The target is a DUF4259 domain-containing protein from Actinomycetaceae, and the chain shown may be only one domain of it. The binder is a minibinder of 79 residues.

Target sequence: MKDALQKVTAEIEHGTAKLGWDRPPALYALVKTSTLLGQPDLPPDIAQQVRAEWDGGDNHLSAILQEQMPEDNIEEMLPRLAWPEDVLGAVVCVERVIVPPEVEQQAPDDEDAAIEFISNHPQRAEVRLVVSALRSGETWSMIRARDFDADETVASGDNLVPQLAELLTASLTPDHD

The site combines strands, helices and loops. Much of it is greasy: Ile98, Val127, Leu129, Ile143 and Ala145 lie on strands, Ile115 and Ile118 on a helix, and Trp140 and Phe148 add aromatic surface. Acidic residues, among them Glu95, Glu104 and Glu152, sit around these patches, as does the basic Arg96.

Starting binder sequence: MIIEFNFKNAEGPKTVTVEFDDDEPISLIEIFEIIPETVKEMKEKDPDLTMTPPLIKIDGEGGKSRINIDGQSFYPPAN

The two are predicted to dock like this:
Amino acid sequence: MKDALQKVTAEIEHGTAKLGWDRPPALYALVKTSTLLGQPDLPPDIAQQVRAEWDGGDNHLSAILQEQMPEDNIEEMLPRLAWPEDVLGAVVCVERVIVPPEVEQQAPDDEDAAIEFISNHPQRAEVRLVVSALRSGETWSMIRARDFDADETVASGDNLVPQLAELLTASLTPDHD
Amino acid sequence: MIIEFNFKNAEGPKTVTVEFDDDEPISLIEIFEIIPETVKEMKEKDPDLTMTPPLIKIDGEGGKSRINIDGQSFYPPAN
């Protein structure tokens, strides 16, 4: 399942790159491709796309974009999610701004003031974060920098964005009050 | 911390590693300065190189002081 997680995460990351930047956050449900193809009401054109992307493996994962996702509050929304039993994992894709640590130390304590200070700073950089988790506890992270926008310069790792990985993992945990 | 670059050519896989000591903190911005330069240098030395998944993997203990990723703040875009 770890290899399938890394593969579907990369497919989302690379596919999102083709759409460009300045996009709202996206949230995906992960299901086994075989389970998805067993759905009797799956539209035929969607089924054809899913079959074309399937590697034929029993562990292959398909991603289902959540069209009702709130536009701008992913960190507030994630703790409120509950996923159906057949959803084995989730992926979040968000754009964020970073600065060097010395600049961050200069930022105001107030959250809104900090966002404005950082967003206007000449040393700011923009990144796209694609973070995935499985119910079984595996996670994967991919980071693309806007200034180095090529597939060959995307960084990956198990837990590069622990803040989002923890929220995703919590949303997949049953019996969470 | 290790930045692992996963290449291949006709002779097979070729992994290049950039390593930072525990006492050598590095920011995410610095990592993204290193990555494109390293890819460019390797391809200049061997134009037949291609990359294989996971292409570029960052490995480290999930601790402070090795890299700033654990302490890295990610800010929403203002507009």

In the starting model, the binder's first helix lays Leu28, Ile29, Phe32, Ile35 and Pro36 over the greasy surface, while its Lys43 forms a salt bridge with the target's Glu152. Ile56, on a binder strand, pairs through its backbone with the target's Ser156. Near the binder's C-terminus, a loop carries Phe74 and Tyr75 onto the target's strands. Nothing here was measured in a laboratory: the structures are models, and each effect is called from a structure prediction model's score for the interface. Each step below changes the parent, the best design so far.

The first step makes the mutations Ile58Val/Phe74Lys. In the parent, loop residue Ile58 touches the target's Ala155 and Leu160 and shares a backbone hydrogen bond with Ser156; Phe74 sits among Arg96, Ile98, Val127, Leu129 and Val161. Computed binding goes down, and the parent stays. Lys74 gains salt bridges with the target's Asp22, Glu95 and Glu126, but the whole pose shifts. A likely reason is that a charged chain cannot replace the aromatic ring's greasy contacts.

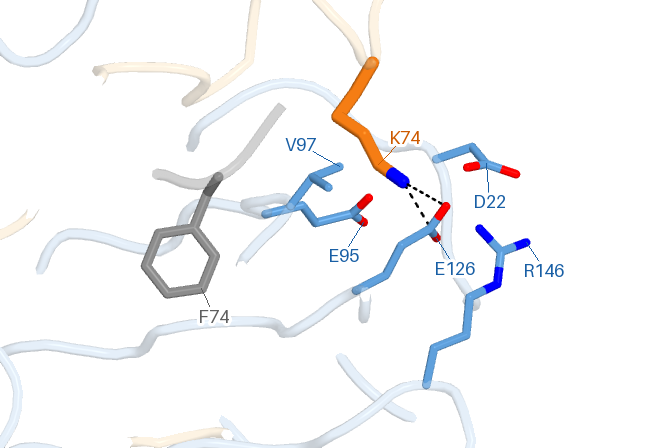
Phe74Lys, with the old binder laid onto the new pose: old side chain gray, new one orange, and target residues including Asp22, Glu95, Glu126 and Arg146 blue. Here and below, any dashes link polar atoms that lie close in one sampled model; only those that persist from model to model count as bonds in the text.

The next step combines Phe32Leu/Pro36Arg/Met51Leu. Phe32 covers the target's Ile143, Ala145, Phe148 and Ala155; Pro36 rests on Phe148 and Thr153, and Met51 on Glu152. This version is predicted to bind more weakly, so the parent is kept. Leu32 reaches only Ile143 and Arg36 only Phe148, whereas Leu51 keeps its contact. The smaller greasy footprint on the helix probably contributes.

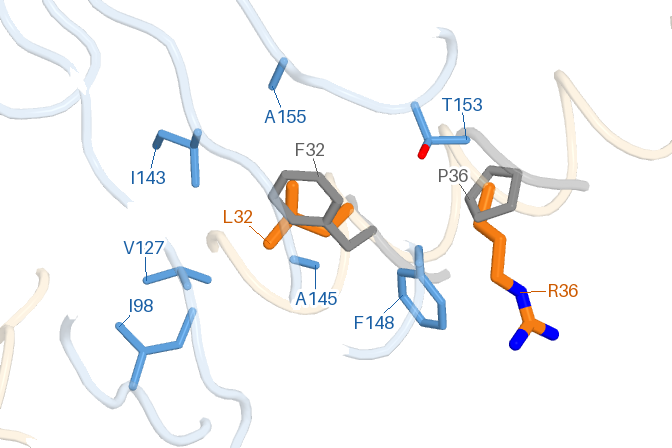
Phe32Leu/Pro36Arg, with the target's Ile143, Ala145, Phe148 and Thr153.

Gln72His/Tyr75Arg follows, in the C-terminal loop. Gln72 touches Ile98 and forms a backbone hydrogen bond to Gln163. Tyr75 pairs with Val97 through the backbone, and its side chain meets Glu104 and Ile118. The modelled interface deteriorates sharply, and the mutations are dropped. His72 now bonds to Glu104, but Arg75 loses the pairing with Val97 and makes only glancing contacts. Losing the tyrosine's ring and its strand pairing plausibly explains much of the fall.

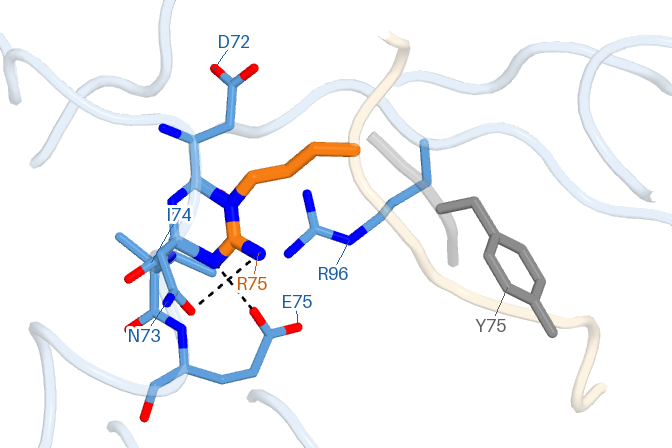
Tyr75Arg, with the old binder laid onto the new pose and the target's Asp72, Asn73, Ile74, Glu75 and Arg96.

The mutations are now Ser27Val/Phe32Tyr/Pro77Asn. Ser27 lies on the target's Pro101, Phe32 holds the contacts already described, and Pro77 only grazes Glu95, Arg96, Val97 and Ser119. Predicted binding weakens by a large margin; the parent is unchanged. Yet Val27 stays on Pro101, Tyr32 adds a hydrogen bond to the backbone of Ile143, and Asn77 bonds to Glu126. The contacts do not account for the size of the loss.

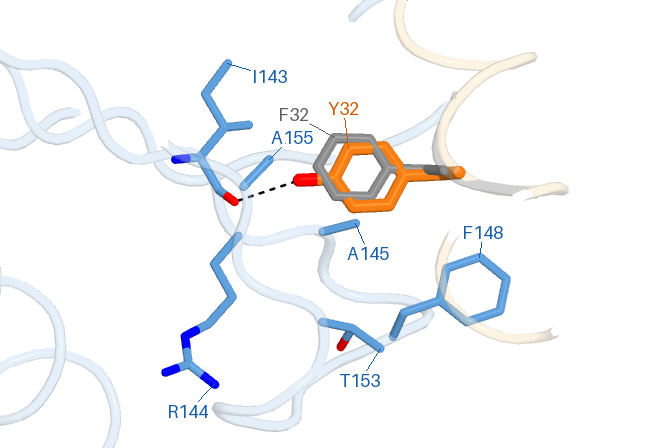
Phe32Tyr, with the target's Ile143, Arg144, Ala145, Phe148, Thr153 and Ala155.

Ile29Glu/Gln72Ile comes next. On the first helix, Ile29 nestles against the target's Ile98, Val99, Pro100 and Ala125; Gln72 again supplies its contact with Ile98 and its bond to Gln163. Computed binding drops steeply, and neither mutation is retained. The model no longer places the binder on the site with any confidence, so no new contacts can be read. An acidic chain in such a greasy setting is a plausible culprit, though Gln72Ile may share the blame.

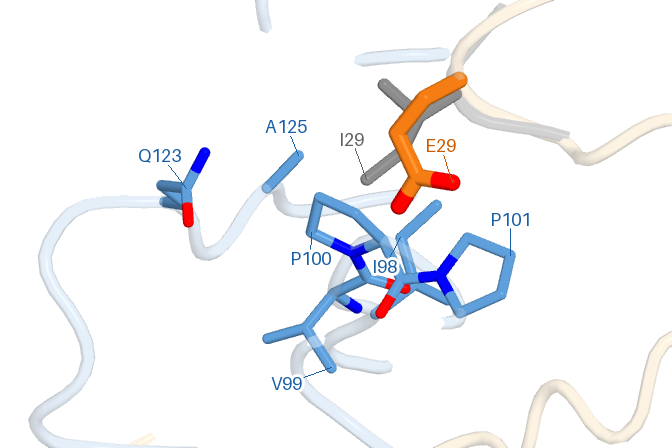
Ile29Glu, with the target's Ile98, Val99, Pro100, Pro101, Gln123 and Ala125.

In the following step, Leu55Arg/Ile58His/Ser73Asn, strand residue Leu55 starts on Glu152, Ile58 on Ala155 and Leu160, and Ser73 in a hydrogen bond with Glu104. Computed binding barely moves, and the parent remains. Arg55 finds the target's Gln6 and Trp140, His58 has no lasting contact, and Asn73 keeps the bond to Glu104. Gains and losses seem to offset one another.

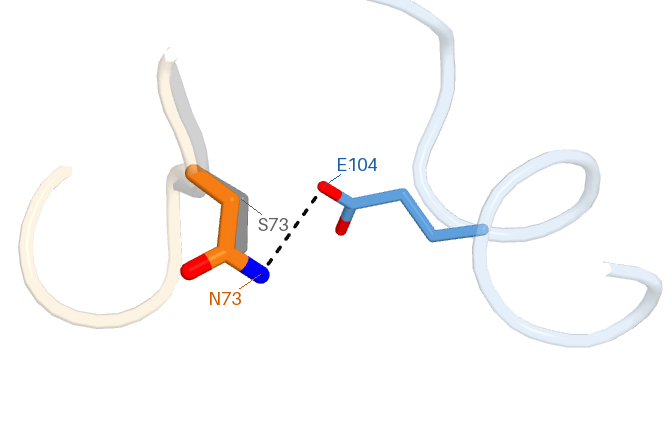
Ser73Asn, with the target's Glu104.

Val39Asn/Ile69Leu/Pro77Ile touches three separate places. Val39, on the first helix, brushes Glu152; Ile69, on the second, lies on Leu160; Pro77 makes its light contacts near Glu95. The modelled interface deteriorates, leaving the parent in place. Ile77 does settle on Glu95, Arg96 and Val97, but Asn39 touches nothing steadily, Leu69 has a looser hold, and the salt bridge from Lys43 to Glu152 disappears. That lost charge pair may matter most.

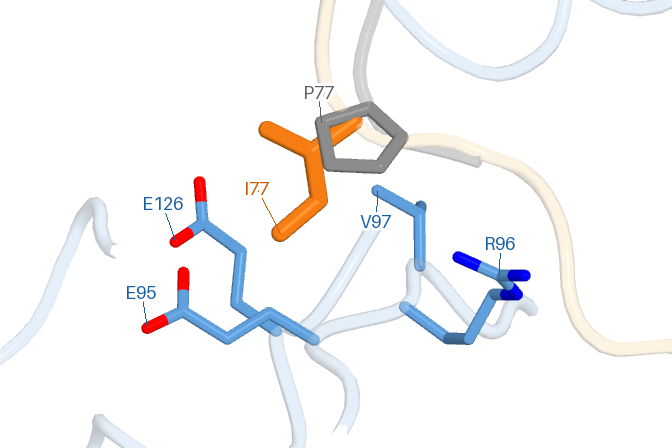
Pro77Ile, with the target's Glu95, Arg96, Val97 and Glu126.

Phe32Ile/Phe74Ser then alters both phenylalanines, one on the helix against Ile143 and its neighbours, the other in the loop among Ile98, Val127 and Leu129. The pair is predicted to weaken binding greatly and is not carried forward. Ile32 keeps only Ala145, and Ser74 only Arg96. Replacing two large aromatic side chains with smaller ones likely strips away too much greasy contact, though the shares cannot be separated.

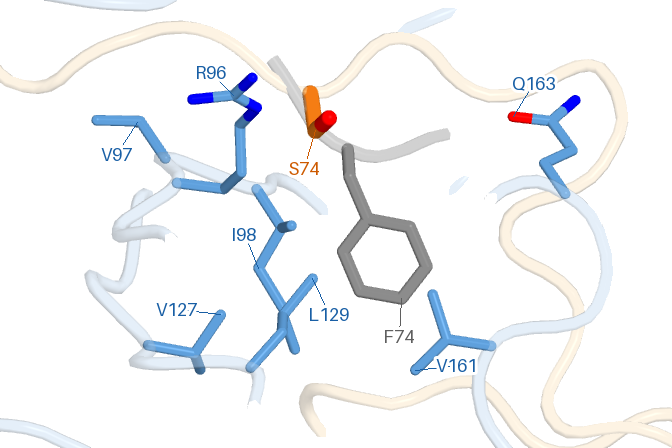
Phe74Ser, with the target's Arg96, Ile98, Val127, Leu129 and Val161.

The next pair, Ile35Leu/Tyr75Phe, is conservative. Ile35 sits on the target's Thr153, and Tyr75 combines its pairing with Val97 and a hydrogen bond to Glu104. Computed binding is essentially unchanged, so the parent stands. Leu35 still rests on Thr153, while Phe75 keeps every contact except the hydrogen bond. The aromatic ring seems to count for more here than the hydroxyl.

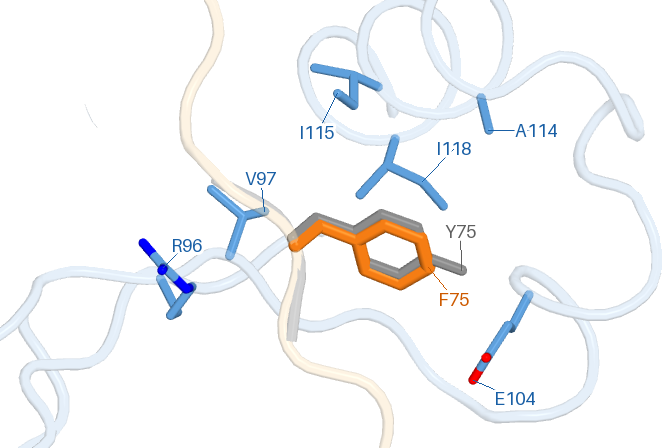
Tyr75Phe, with the target's Val97, Glu104, Ile115 and Ile118.

Pro36Met/Phe74Leu/Tyr75Ile replaces the helix proline on Phe148 and Thr153 together with both aromatic residues of the loop. The result is predicted to bind more weakly, and the parent persists. Met36 keeps Phe148, Leu74 holds only Arg96 and Leu129, and Ile75 retains the pairing with Val97 while losing Glu104. Greasy but non-aromatic side chains appear to fill this area less well.

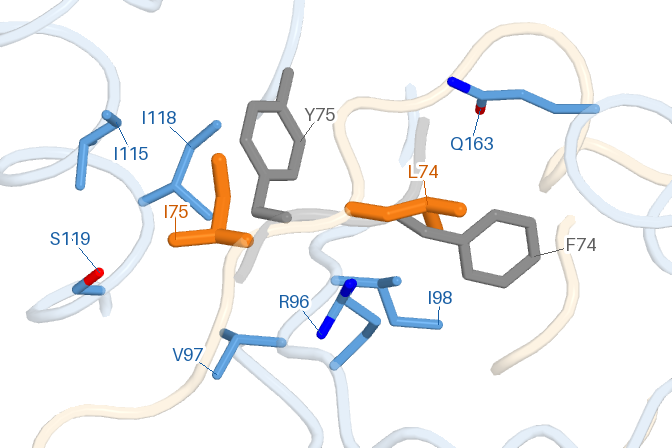
Phe74Leu/Tyr75Ile, with the target's Arg96, Ile98, Ile115 and Ile118.

Pro36Tyr/Ala78Tyr puts a tyrosine on the helix, where Pro36 meets Phe148 and Thr153, and another near the C-terminus, where Ala78 hardly reaches Ser119. No clear change in computed binding results; the parent holds. Tyr36 stays on Phe148, and Tyr78 spreads over Ile115, Glu116 and Ser119, while contacts from Leu55, Ile56 and Lys57 are lost. The added contact may simply be cancelled.

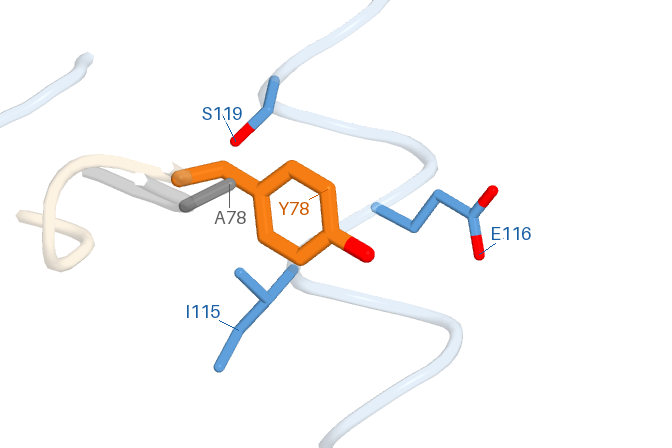
Ala78Tyr, with the target's Ile115, Glu116 and Ser119.

In Phe32Leu/Ser73Lys/Pro77Lys, Phe32 again starts on Ile143, Ala145, Phe148 and Ala155, Ser73 in its bond with Glu104, and Pro77 in its light touch near Glu95. Computed binding goes up, and all three mutations enter the parent. Leu32 keeps Ile143 and Ala145, Lys73 lies on Glu104, and Lys77 forms salt bridges with Asp22, Glu95 and Glu126, despite having Arg146 nearby. Positive charge facing this acidic cluster is the likeliest help, though the three effects are not isolated.

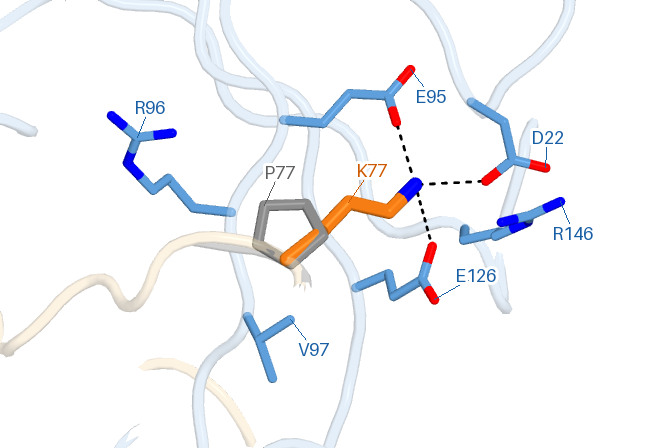
Pro77Lys, with the target's Asp22, Glu95, Glu126 and Arg146.

From this new parent, Pro36Ala/Ile69Val trims two greasy residues, Pro36 on Phe148 and Thr153 and Ile69 on Leu160. The modelled interface stays level, and the mutations are set aside. Ala36 still meets Phe148, while Val69 has no steady partner. Neither full side chain seems essential, at least in this combination.

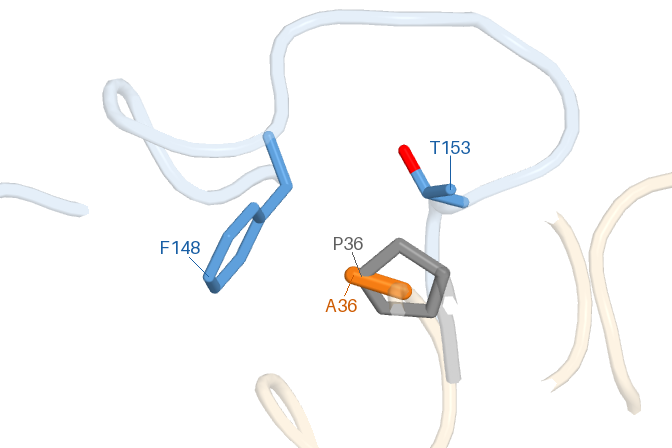
Pro36Ala, with the target's Phe148 and Thr153.

Pro76Ser/Lys77Pro changes neighbouring loop residues: Pro76 rests on the target's Ile115, and Lys77 holds the salt bridges to Asp22, Glu95 and Glu126. This change is predicted to weaken binding, so Lys77 and Pro76 both stay. Ser76 makes only faint contacts, and Pro77 keeps Glu95 without any charge pairing. Loss of the salt bridges is a reasonable explanation, with Pro76Ser possibly adding to it.

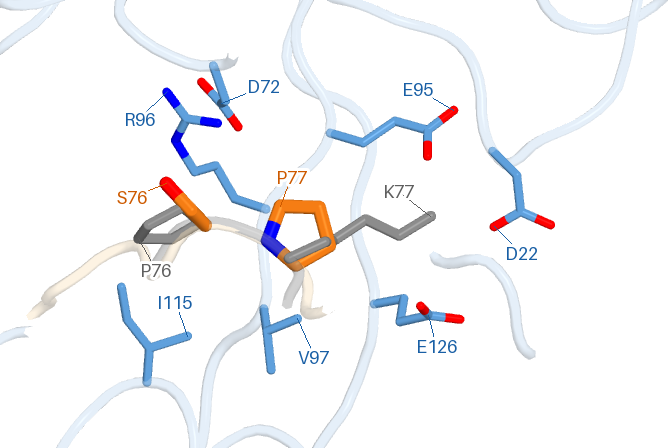
Pro76Ser/Lys77Pro, with the target's Asp22, Glu95, Ile115 and Glu126.

Ile58Leu/Asp70Leu starts from Ile58 on Ala155 and Leu160, with its backbone bond to Ser156, and from Asp70 on the second helix, which merely skims Pro162 and Gln163. The design is predicted to bind more tightly, and both mutations are adopted. Leu58 has no steady contact of its own, but Leu70 now lies on Pro162, and Pro53 gains His14 and Met142. Exchanging a charge for a greasy chain beside Pro162 probably helps; the contacts give no direct reason to credit Leu58.

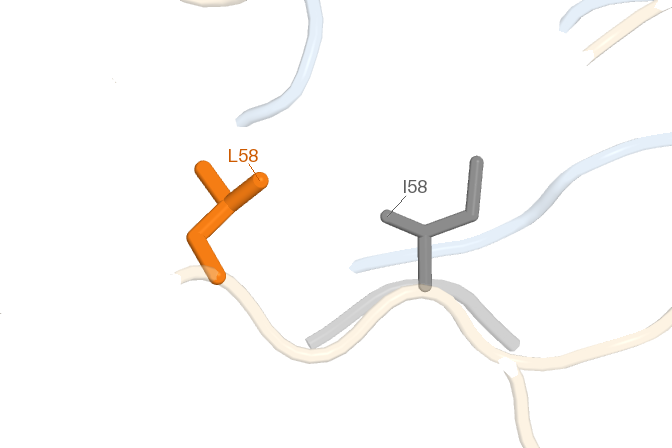
Ile58Leu, with the old binder laid onto the new pose; no target residue is close enough to be drawn.

This last parent is the best design overall, and its computed binding is far stronger than that of the start. It carries Phe32Leu, Ile58Leu, Asp70Leu, Ser73Lys and Pro77Lys.

Final binder sequence: MIIEFNFKNAEGPKTVTVEFDDDEPISLIEILEIIPETVKEMKEKDPDLTMTPPLIKLDGEGGKSRINILGQKFYPKAN

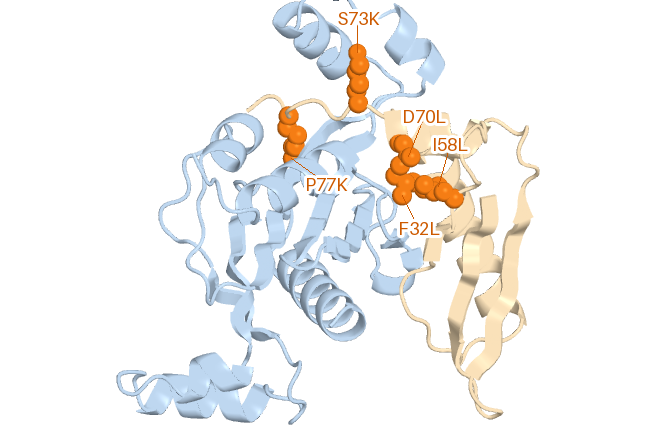
The whole final complex, target pale blue and binder pale orange, with the side chains that differ from the start as orange spheres.

Taken together, the predictions favor a binder that covers the target's greasy strands and answers its acidic edge with positive charge. Position 74 carries much of the interface and appears to want phenylalanine: lysine, serine and leucine all appear in weaker designs, always alongside other mutations. Position 75 favors an aromatic ring, since phenylalanine serves about as well as tyrosine, while arginine and isoleucine accompany losses. On the first helix, position 29 should probably stay greasy, and acid there is best avoided. Position 32 is less settled: leucine occurs in both a weaker and a stronger design, whereas tyrosine and isoleucine occur only in much weaker ones. Position 36 tolerates alanine or tyrosine.

Lysine suits position 77, facing Asp22, Glu95 and Glu126, and is compatible with position 73 beside Glu104. The same charge at position 74 comes at the cost of aromatic contact, so where it is placed matters. Leucine at position 70 is favored beside Pro162, though it was tested only together with Ile58Leu. Gln72 is safest left alone, as both replacements coincide with severe predicted losses, neither tested by itself.